Designing a nanobody against the protease Prp

The target is the ribosomal-processing cysteine protease Prp from Lapidilactobacillus: MIQVVLHHEGDLTTPIDGYRIYGHANYAEKGQDIVCAAVSVLSVTITDELEAPIIESHSDNTLGVTQFKDCPENRVLINALEHGLRSIQRDYGGFIAVNDATGGW

The starting nanobody, numbered sequentially along its chain, is: QVQLQESGGGLVQSGGSLRLSCAASRNVDDFLSMGWYRQAPGNQRELVASISSNGDTEYVDSVKGRFTISRDIAENTVYLQMNSLNPEDTAVYYCKGALSFMGAGINYWGKGTQVTVSS

Modelled complex:
């Protein structure tokens, strides 16, 4: 199962200020896993477009991104990331879990 | 942190050769692709050469037959051998690596190395 943590600076009404994505969907074999592919392309594209991100962790099955600039462009990108990940969870709920966090990660 | 460090740039006369190196802080096998881009003043950054994880190479037409991209997995380094240089090759050369996350690559860039070809 892919684990997603969307971190909020304050309470859950505040903007997302970081995210961590890790694990494997195990929906299909590597190279044929459409759940992994959807999460990968979405998160990589958004991360690559962010203004001034800190990529705190990165491997084939782990991505942690924090401290990106608080600007309108990044807010649009982060909203798209959240909506996309929750849409994937809605359709593939046994293979991805999206959770919100506050305070410590 | 993922880092790419270029070296080997400098001043060379027309017709000369240079070899650029890009040292990676991660195993070069972990990259989906690595490549060299260049940017001359007033121009957009353009692809020069790339090498994929399976060893396939691509070159811009203006450097075919003159430039060779290669990698050394043991040294975690990607090279650009530049032969028959001409003044139009003058640019800052950047190393780029696409590091995989679940099959898609996040792009990392080096700081660049200046190549100047005098006539």
């Amino acid at each position: 199962m892919i684990q997603v943590v969307l971190h909020h600076e304050g309470d859950l009404t505040t903007p997302i200020d970081g995210y961590r994505i890790y694990g494997h969907a195990n929906y299909a074999e590597k190279g044929q896993d459409i759940v992994c592919a959807a999460v990968s392309v979405l998160s990589v594209t958004i991360t690559d477009e962010l203004e001034a991100p800190i990529i705190e962790s990165h491997s084939d099955n782990t991505l942690g991104v924090t401290q990106f600039k608080d600007c309108p462009e990044n807010r649009v990108l982060i909203n798209a990331l959240e909506h996309g990940l929750r849409s994937i969870q809605r359709d593939y709920g046994g293979f991805i879990a999206v959770n919100d966090a506050t305070g410590g990660w | 942190q993922v880092q790419l460090q270029e070296s080997g740039g400098g001043l060379v006369q027309s017709g000369g050769s240079l070899r650029l190196s890009c040292a990676a802080s991660r195993n070069v096998d972990d990259f989906l692709s690595m490549g060299w881009y260049r940017q001359a003043p007033g121009n957009q950054r353009e692809l020069v050469a790339s090498i994929s994880s399976n060893g396939d190479t691509e070159y811009v037409d203006s450097v075919k037959g003159r430039f060779t991209i290669s990698r050394d997995i043991a040294e975690n380094t990607v090279y650009l051998q530049m032969n028959s240089l001409n003044p139009e090759d003058t640019a800052v050369y950047y190393c780029k690596g696409a590091l995989s996350f679940m099959g898609a690559g996040i792009n990392y860039w080096g700081k660049g190395t200046q190549v100047t070809v005098s006539s």

Every structure here, and every effect on binding, comes from computational prediction rather than measurement.

What happens when the starting nanobody, our first template, receives Met102→Gln and Asn107→Gln in CDR3? The design ranks far lower, and the model cannot place it reliably. Met102 normally rests against the target's Ile2 and Ser40, with backbone hydrogen bonds to Ser40 and Asp60, while Asn107 only grazes the target's Asp48. A polar amide may be a poor substitute for the greasy methionine, though the two replacements cannot be judged separately.

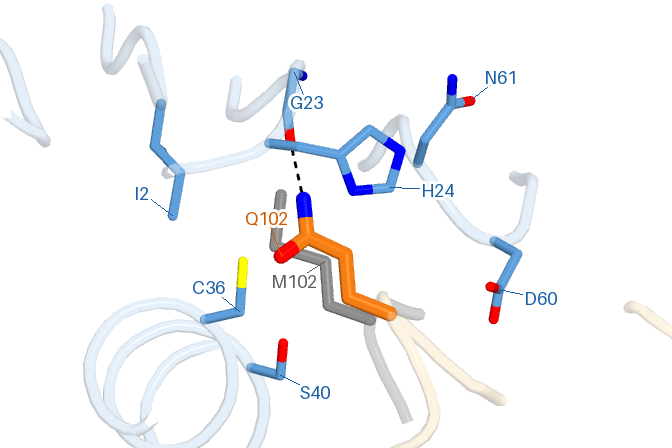
Met102→Gln near the target's Ile2, Cys36, Ser40 and Asp60, with the old side chain gray, the new one orange and target residues blue. These views use one predicted model apiece and draw its polar contacts as dashes; some don't hold up in repeat predictions, and the text doesn't count them.

How does Ala104→Tyr, also in CDR3, affect the design? It gives a poorer predicted binder. Ala104 lies against Ser40, Val41 and Val44 on a target helix. The tyrosine keeps the backbone hydrogen bond to Ser40, but reaches instead toward Cys36 and Ala37 and bonds to the backbone of Asp33. The nanobody shifts, and its Leu99 loses a backbone bond to the target's His58. The ring is probably too large for the place alanine occupies.

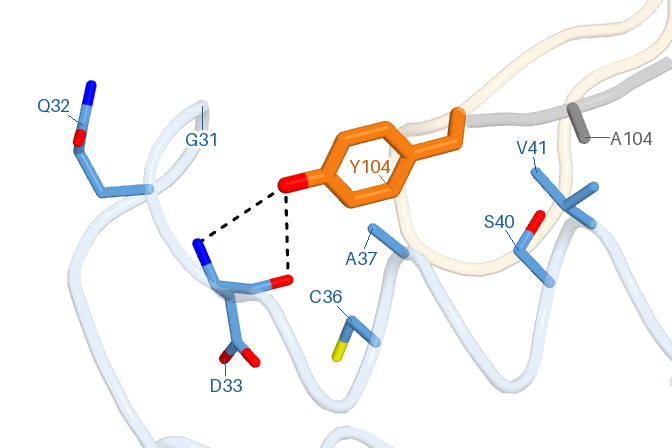
Ala104→Tyr with the target's Asp33, Cys36, Ala37, Ser40 and Val41.

What does Leu99→Thr do in the same loop? The modelled interface deteriorates sharply, leaving no dependable pose. Leu99 leans on His58, in a target strand, and hydrogen-bonds to it through its own backbone. Threonine has the same backbone atoms, so the likely problem is its shorter, more polar side chain, which may neither cover the histidine nor support the loop's shape.

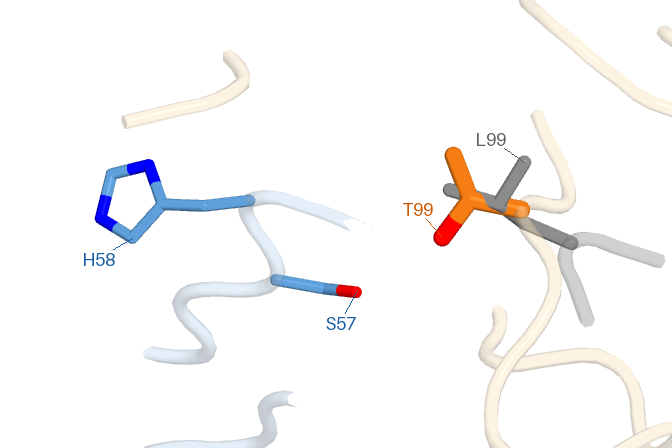
Leu99→Thr beside the target's Ser57 and His58.

And if Leu99→Ala is combined with Gly105→Gln? This design also ranks far below the template and has no reliable placement. Alanine removes most of the side chain that meets the target's His58. Gly105 only brushes the target's Val44, but glycine allows backbone turns that other residues resist. Either replacement could be responsible.

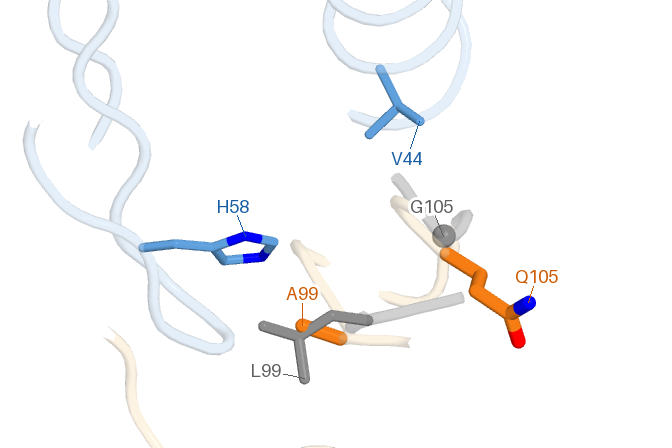
Leu99→Ala and Gly105→Gln with the target's Val44 and His58.

What follows from Arg26→Asn in CDR1 together with Phe101→Ser in CDR3? The result is a much poorer predicted binder, with no convincing bound arrangement. In the template, Arg26 hydrogen-bonds to the backbone of the target's His58, and Phe101 nestles among the target's Ile21, Val44, Asn61, Thr62 and Leu63. A small, polar serine would leave that largely hydrophobic site unfilled. This is the more plausible cause, although the pair does not prove it.

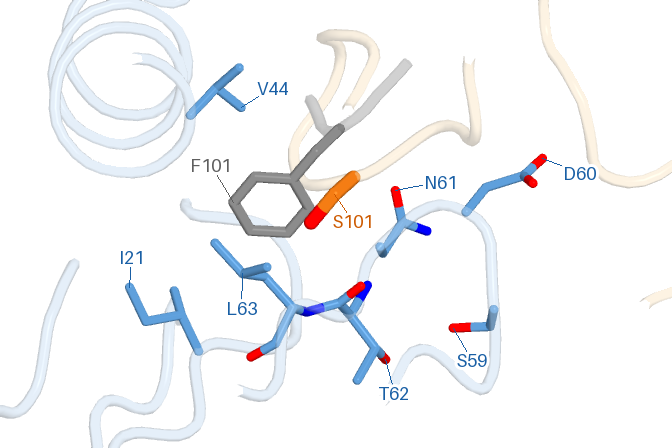
Phe101→Ser among the target's Ile21, Val44, Asn61, Thr62 and Leu63.

How do the neighbouring replacements Met102→Ile and Gly103→Asn fare? The design ranks lower. Ile102 keeps the backbone pairing with the target's Asp60 and touches Cys36 and Ser40, but no longer reaches Ile2. Where glycine made little contact, Asn103 meets the target's Cys36 and Ala37 and bonds to Ser40 through its backbone. Meanwhile the binder's Leu99 and Arg26 lose their hold on His58. The gains on the helix apparently do not repay the losses on the strands.

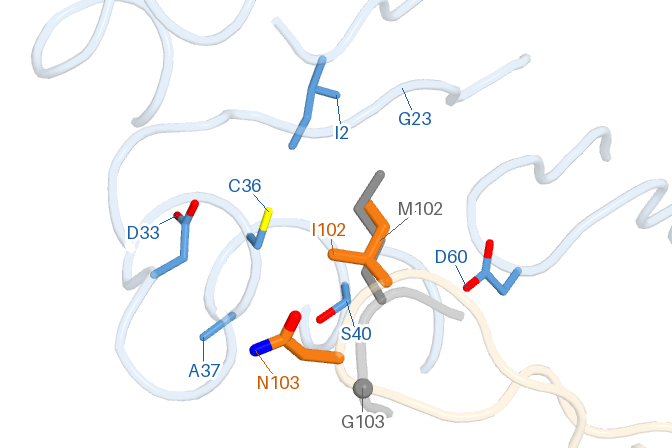
Met102→Ile and Gly103→Asn with the target's Ile2, Cys36, Ala37, Ser40 and Asp60.

What is the effect of Arg26→Ser by itself? The modelled interface improves, and this design becomes the template. The arginine's hydrogen bond to the backbone of the target's His58 disappears, and serine makes no lasting contact in its place. The contacts do not explain the gain, but they do show that a hydrogen bond can be dispensable.

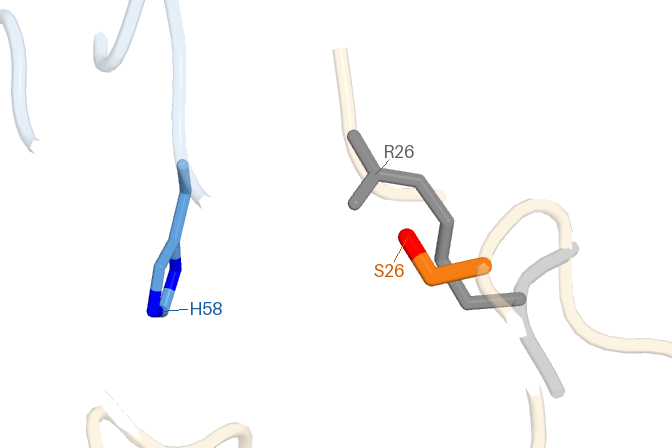
Arg26→Ser near the target's His58.

With Ser26 in place, what does Met102→Tyr bring? A poorer predicted binder. Tyrosine retains methionine's contacts with the target's Ile2, Cys36 and Ser40, adds Gly23, Val39, Asp60 and Asn61, and hydrogen-bonds to the Gly23 backbone. Nearby, the binder's Ala104 loses touch with Val41. Wider contact is no guarantee of a better fit: the slender, flexible methionine may settle here more easily than a rigid ring.

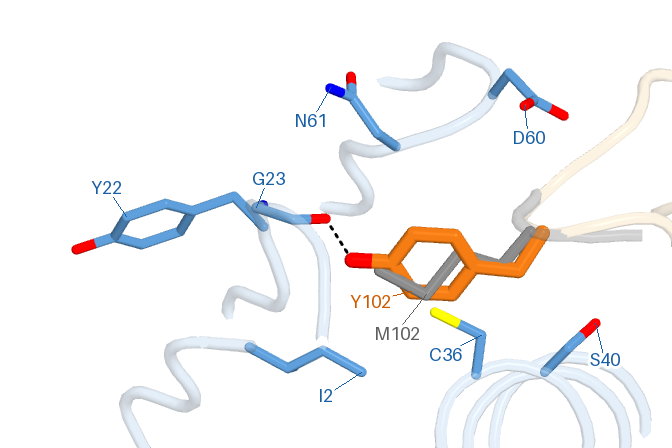
Met102→Tyr with the target's Ile2, Gly23, Cys36, Ser40, Asp60 and Asn61.

How does the design respond to Leu99→Tyr? It ranks far lower, and its position on the target becomes uncertain. An aromatic ring might in principle stack on the target's His58, where leucine rests, but no reliable structure supports that. Since both the smaller threonine and the larger tyrosine do badly alone, this position seems to need something close to leucine's size and shape.

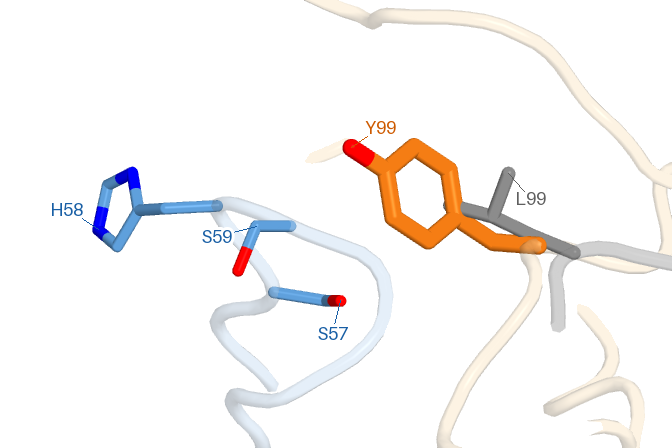
Leu99→Tyr beside the target's Ser57, His58 and Ser59.

What about Gly105→Ser with Tyr108→Gln, toward the end of CDR3? The modelled interface deteriorates greatly. Serine, like glycine, only skims the target's Val44. Tyr108 had lain against the target's Ile55 and His58 and hydrogen-bonded to the histidine, whereas glutamine keeps just a faint touch on Ile55. The binder's Leu99 and Ser100 also lose their backbone bonds to His58. The tyrosine ring may help hold this group together, though an effect of Ser105 on the loop cannot be excluded.

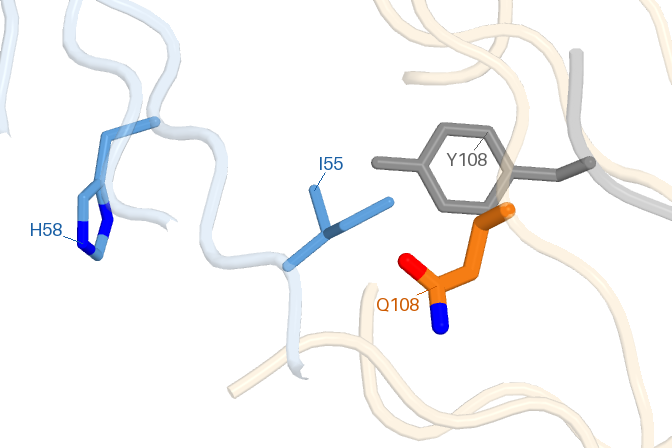
Tyr108→Gln with the target's Ile55 and His58.

Does it matter if CDR3 receives Ile106→Leu, an exchange of isomers? It does: the design is a better predicted binder and is carried forward. Both side chains touch the target's Val44, Thr47 and His58, but leucine gives up Ile55 and Leu63 and reaches Asp48 on the helix. The binder's Phe101 gains contact with Ser40, while Met102 loses Cys36. Size and hydrophobicity are unchanged, so the benefit presumably comes from moving the branch point farther from the backbone.

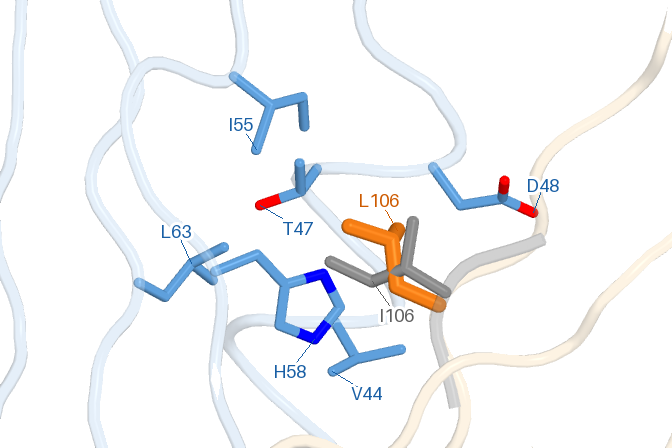
Ile106→Leu among the target's Val44, Thr47, Asp48, Ile55, His58 and Leu63.

What happens with Leu106→Arg at that same position? The design ranks below the new template. Arginine still touches the target's Val44, and forms a salt bridge with Asp48 and a hydrogen bond with Thr45. However, it leaves Thr47 and His58, and the binder's Leu99 and Ser100 lose their backbone bonds to that histidine. The charge pairing seems a poor trade for a hydrophobic side chain spanning helix and strand.

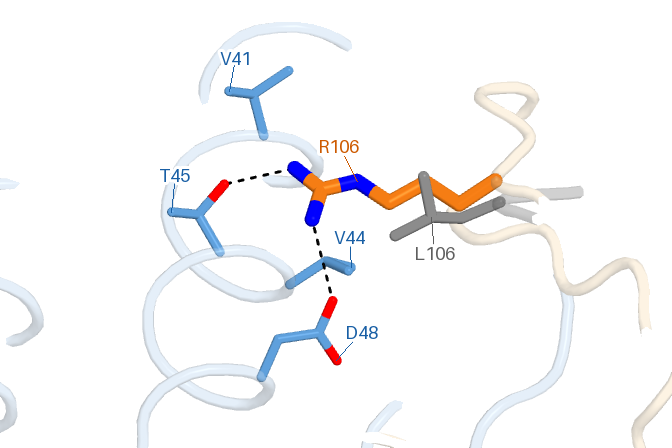
Leu106→Arg with the target's Val44, Thr45 and Asp48, the old binder overlaid on the new pose.

How do Phe31→Tyr in CDR1 and Gly103→Leu in CDR3 work together? The design ranks higher, and both replacements enter the template. Position 31 has no persistent target contact with either ring. Leu103 covers the target's Cys36 and Ala37 and makes a backbone hydrogen bond to Ser40, where glycine scarcely touched. The binder's Met102 regains Cys36, although it and Phe101 give up some backbone hydrogen bonds. Added hydrophobic contact on the helix is a reasonable explanation, but Tyr31 could contribute indirectly.

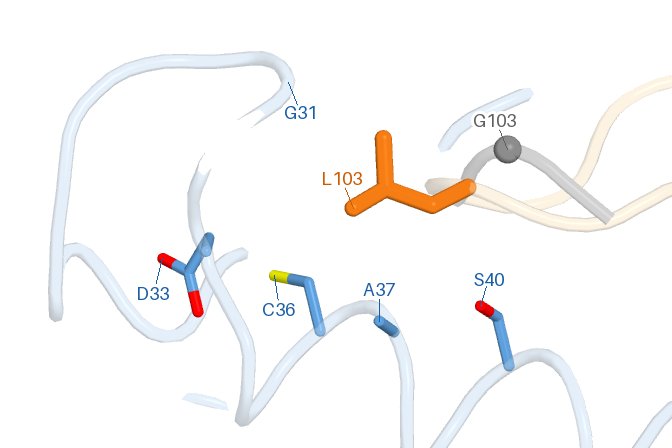
Gly103→Leu with the target's Asp33, Cys36, Ala37 and Ser40.

What comes of Ser26→Arg, restoring the original residue, along with Ser52→Thr in CDR2? The design is a far poorer predicted binder. Arg26 now only grazes the target's His58, and position 52 has no regular target contact before or after. The binder's Leu99 loses both its side-chain contact and its backbone bond with His58. This agrees with the earlier preference for Ser26, and suggests that arginine may disturb CDR3 there, but Thr52 may share the responsibility.

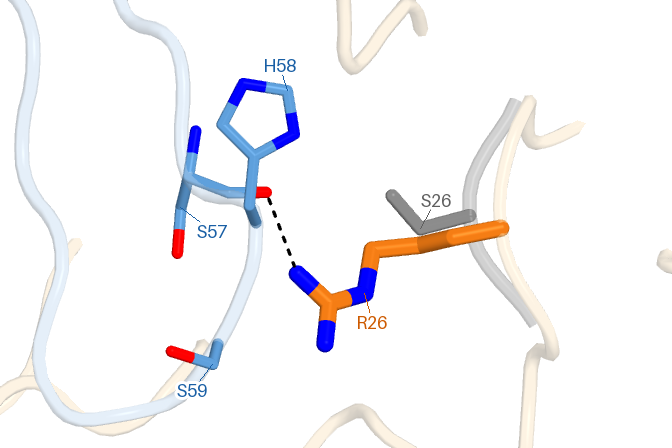
Ser26→Arg near the target's Ser57, His58 and Ser59, the old binder overlaid on the new pose.

Where do Leu99→Lys and Phe101→Leu leave the design? Far below the template, without a trustworthy pose. Lysine puts a charge where leucine lay against the target's His58. Leu101 remains hydrophobic, but lacks the broad ring that spanned the target's Ile21, Val44 and Leu63. Other replacements at 99 do badly alone, so this pair cannot tell us whether leucine would be tolerated at 101.

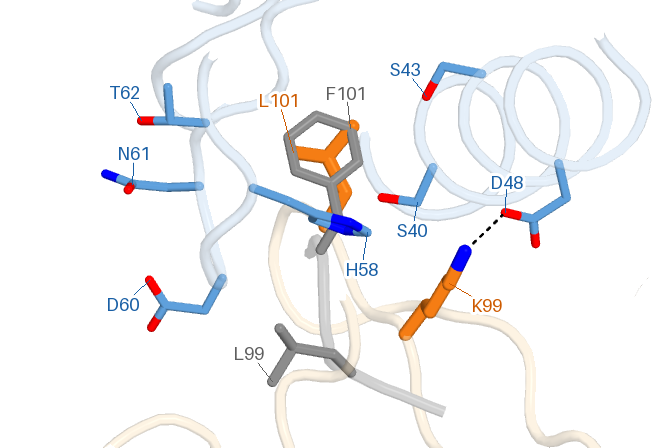
Phe101→Leu and Leu99→Lys with the target's Ser40, His58, Asp60, Asn61 and Thr62.

What does Leu106→Asn change? The modelled interface deteriorates severely, and the model finds no secure way to seat the nanobody. Asparagine resembles leucine in outline, but presents a polar amide to the place bounded by the target's Val44, Thr47, Asp48 and His58. Together with the arginine result, this suggests that position 106 needs hydrophobic character as well as a suitable shape.

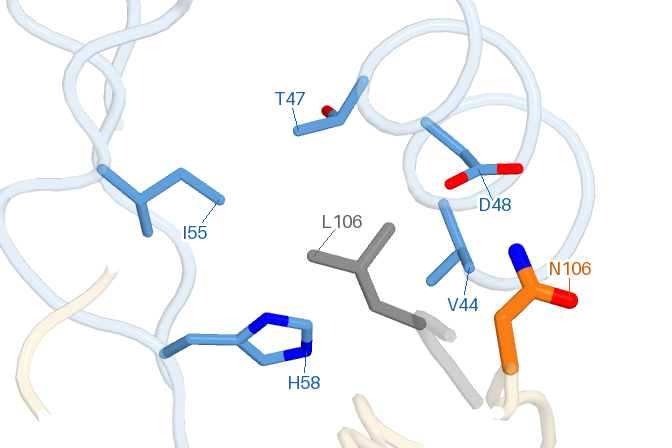
Leu106→Asn among the target's Val44, Thr47, Asp48, Ile55 and His58.

What if Val28→Ile in CDR1 accompanies a return to glycine, Leu103→Gly? The design ranks lower. Neither residue at 28 engages the target consistently. Gly103 loses leucine's contacts with the target's Cys36, Ala37 and Ser40, and only brushes Asp60, while the binder's Met102 recovers backbone bonds to Ser40 and Asp60. Since Tyr31 is still present, this strengthens the case for Leu103, although Ile28 keeps the comparison from being clean.

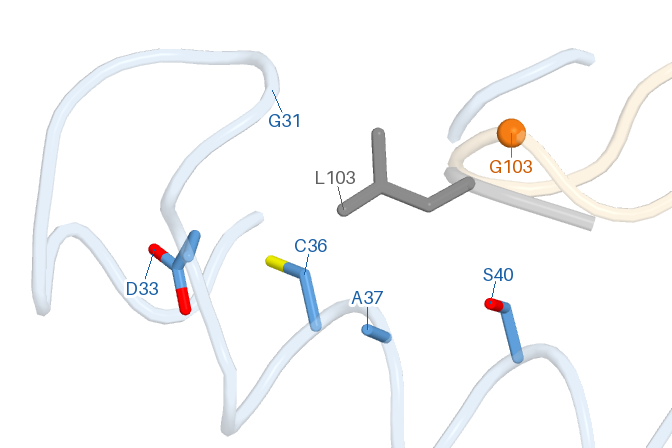
Leu103→Gly with the target's Asp33, Cys36, Ala37 and Ser40.

How does Ala104→Tyr behave in the current template, next to Leu103? It makes a much poorer predicted binder. This time tyrosine stays on the target's Ser40, Val41 and Val44, just as alanine does, but the nanobody shifts. Its Leu106 loses Thr47 and His58, and its Leu99 loses the backbone bond to His58. In both settings, bulk at 104 appears to be accommodated by displacing the rest of the loop.

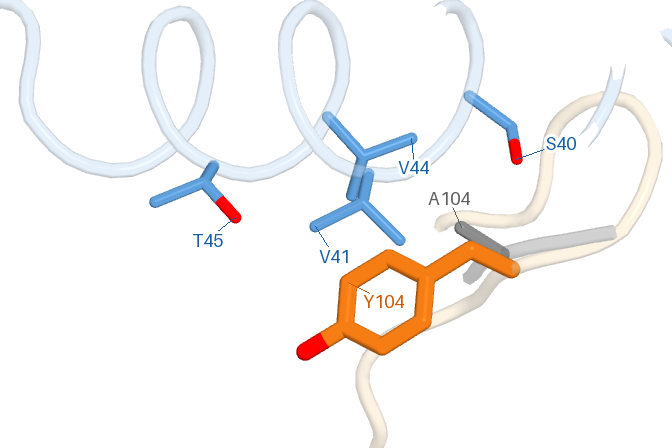
Ala104→Tyr against the target's Ser40, Val41, Val44 and Thr45.

The best design overall carries Arg26→Ser, Phe31→Tyr, Gly103→Leu and Ile106→Leu. It ranks far above the starting nanobody, though its interface is predicted with only moderate confidence.

Its sequence is: QVQLQESGGGLVQSGGSLRLSCAASSNVDDYLSMGWYRQAPGNQRELVASISSNGDTEYVDSVKGRFTISRDIAENTVYLQMNSLNPEDTAVYYCKGALSFMLAGLNYWGKGTQVTVSS

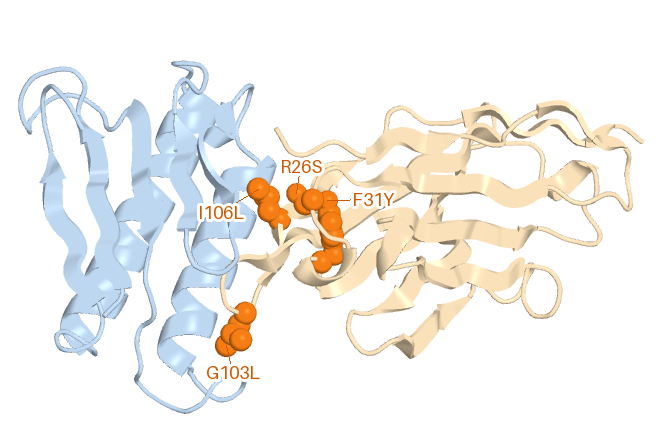
The final complex, with the target pale blue, the binder pale orange and side chains that differ from the start shown as orange spheres.

The predictions favor a binder whose CDR3 lays hydrophobic side chains along the target helix from Cys36 to Asp48 and against the neighbouring strands. Phenylalanine at binder position 101 fills the site by the target's Ile21, Val44 and Leu63, though it was never replaced alone. Flexible methionine at 102 reaches Ile2 and pairs its backbone with Asp60. Leucine at 103 probably helps by covering Cys36 and Ala37, and a small alanine at 104 fits close against the helix. Leucine at 106 links Val44 and Thr47 to His58. That histidine is also held by the binder's Leu99, the backbone of Ser100 and the ring of Tyr108, and many lower-ranking designs lose part of this grip. In CDR1, serine is preferred to arginine at 26.

The predictions disfavor replacing Leu99, putting tyrosine at 102 or 104, and placing polar or charged side chains at 106. They also argue against adding a hydrogen bond or salt bridge at the expense of the close fit around the target's His58.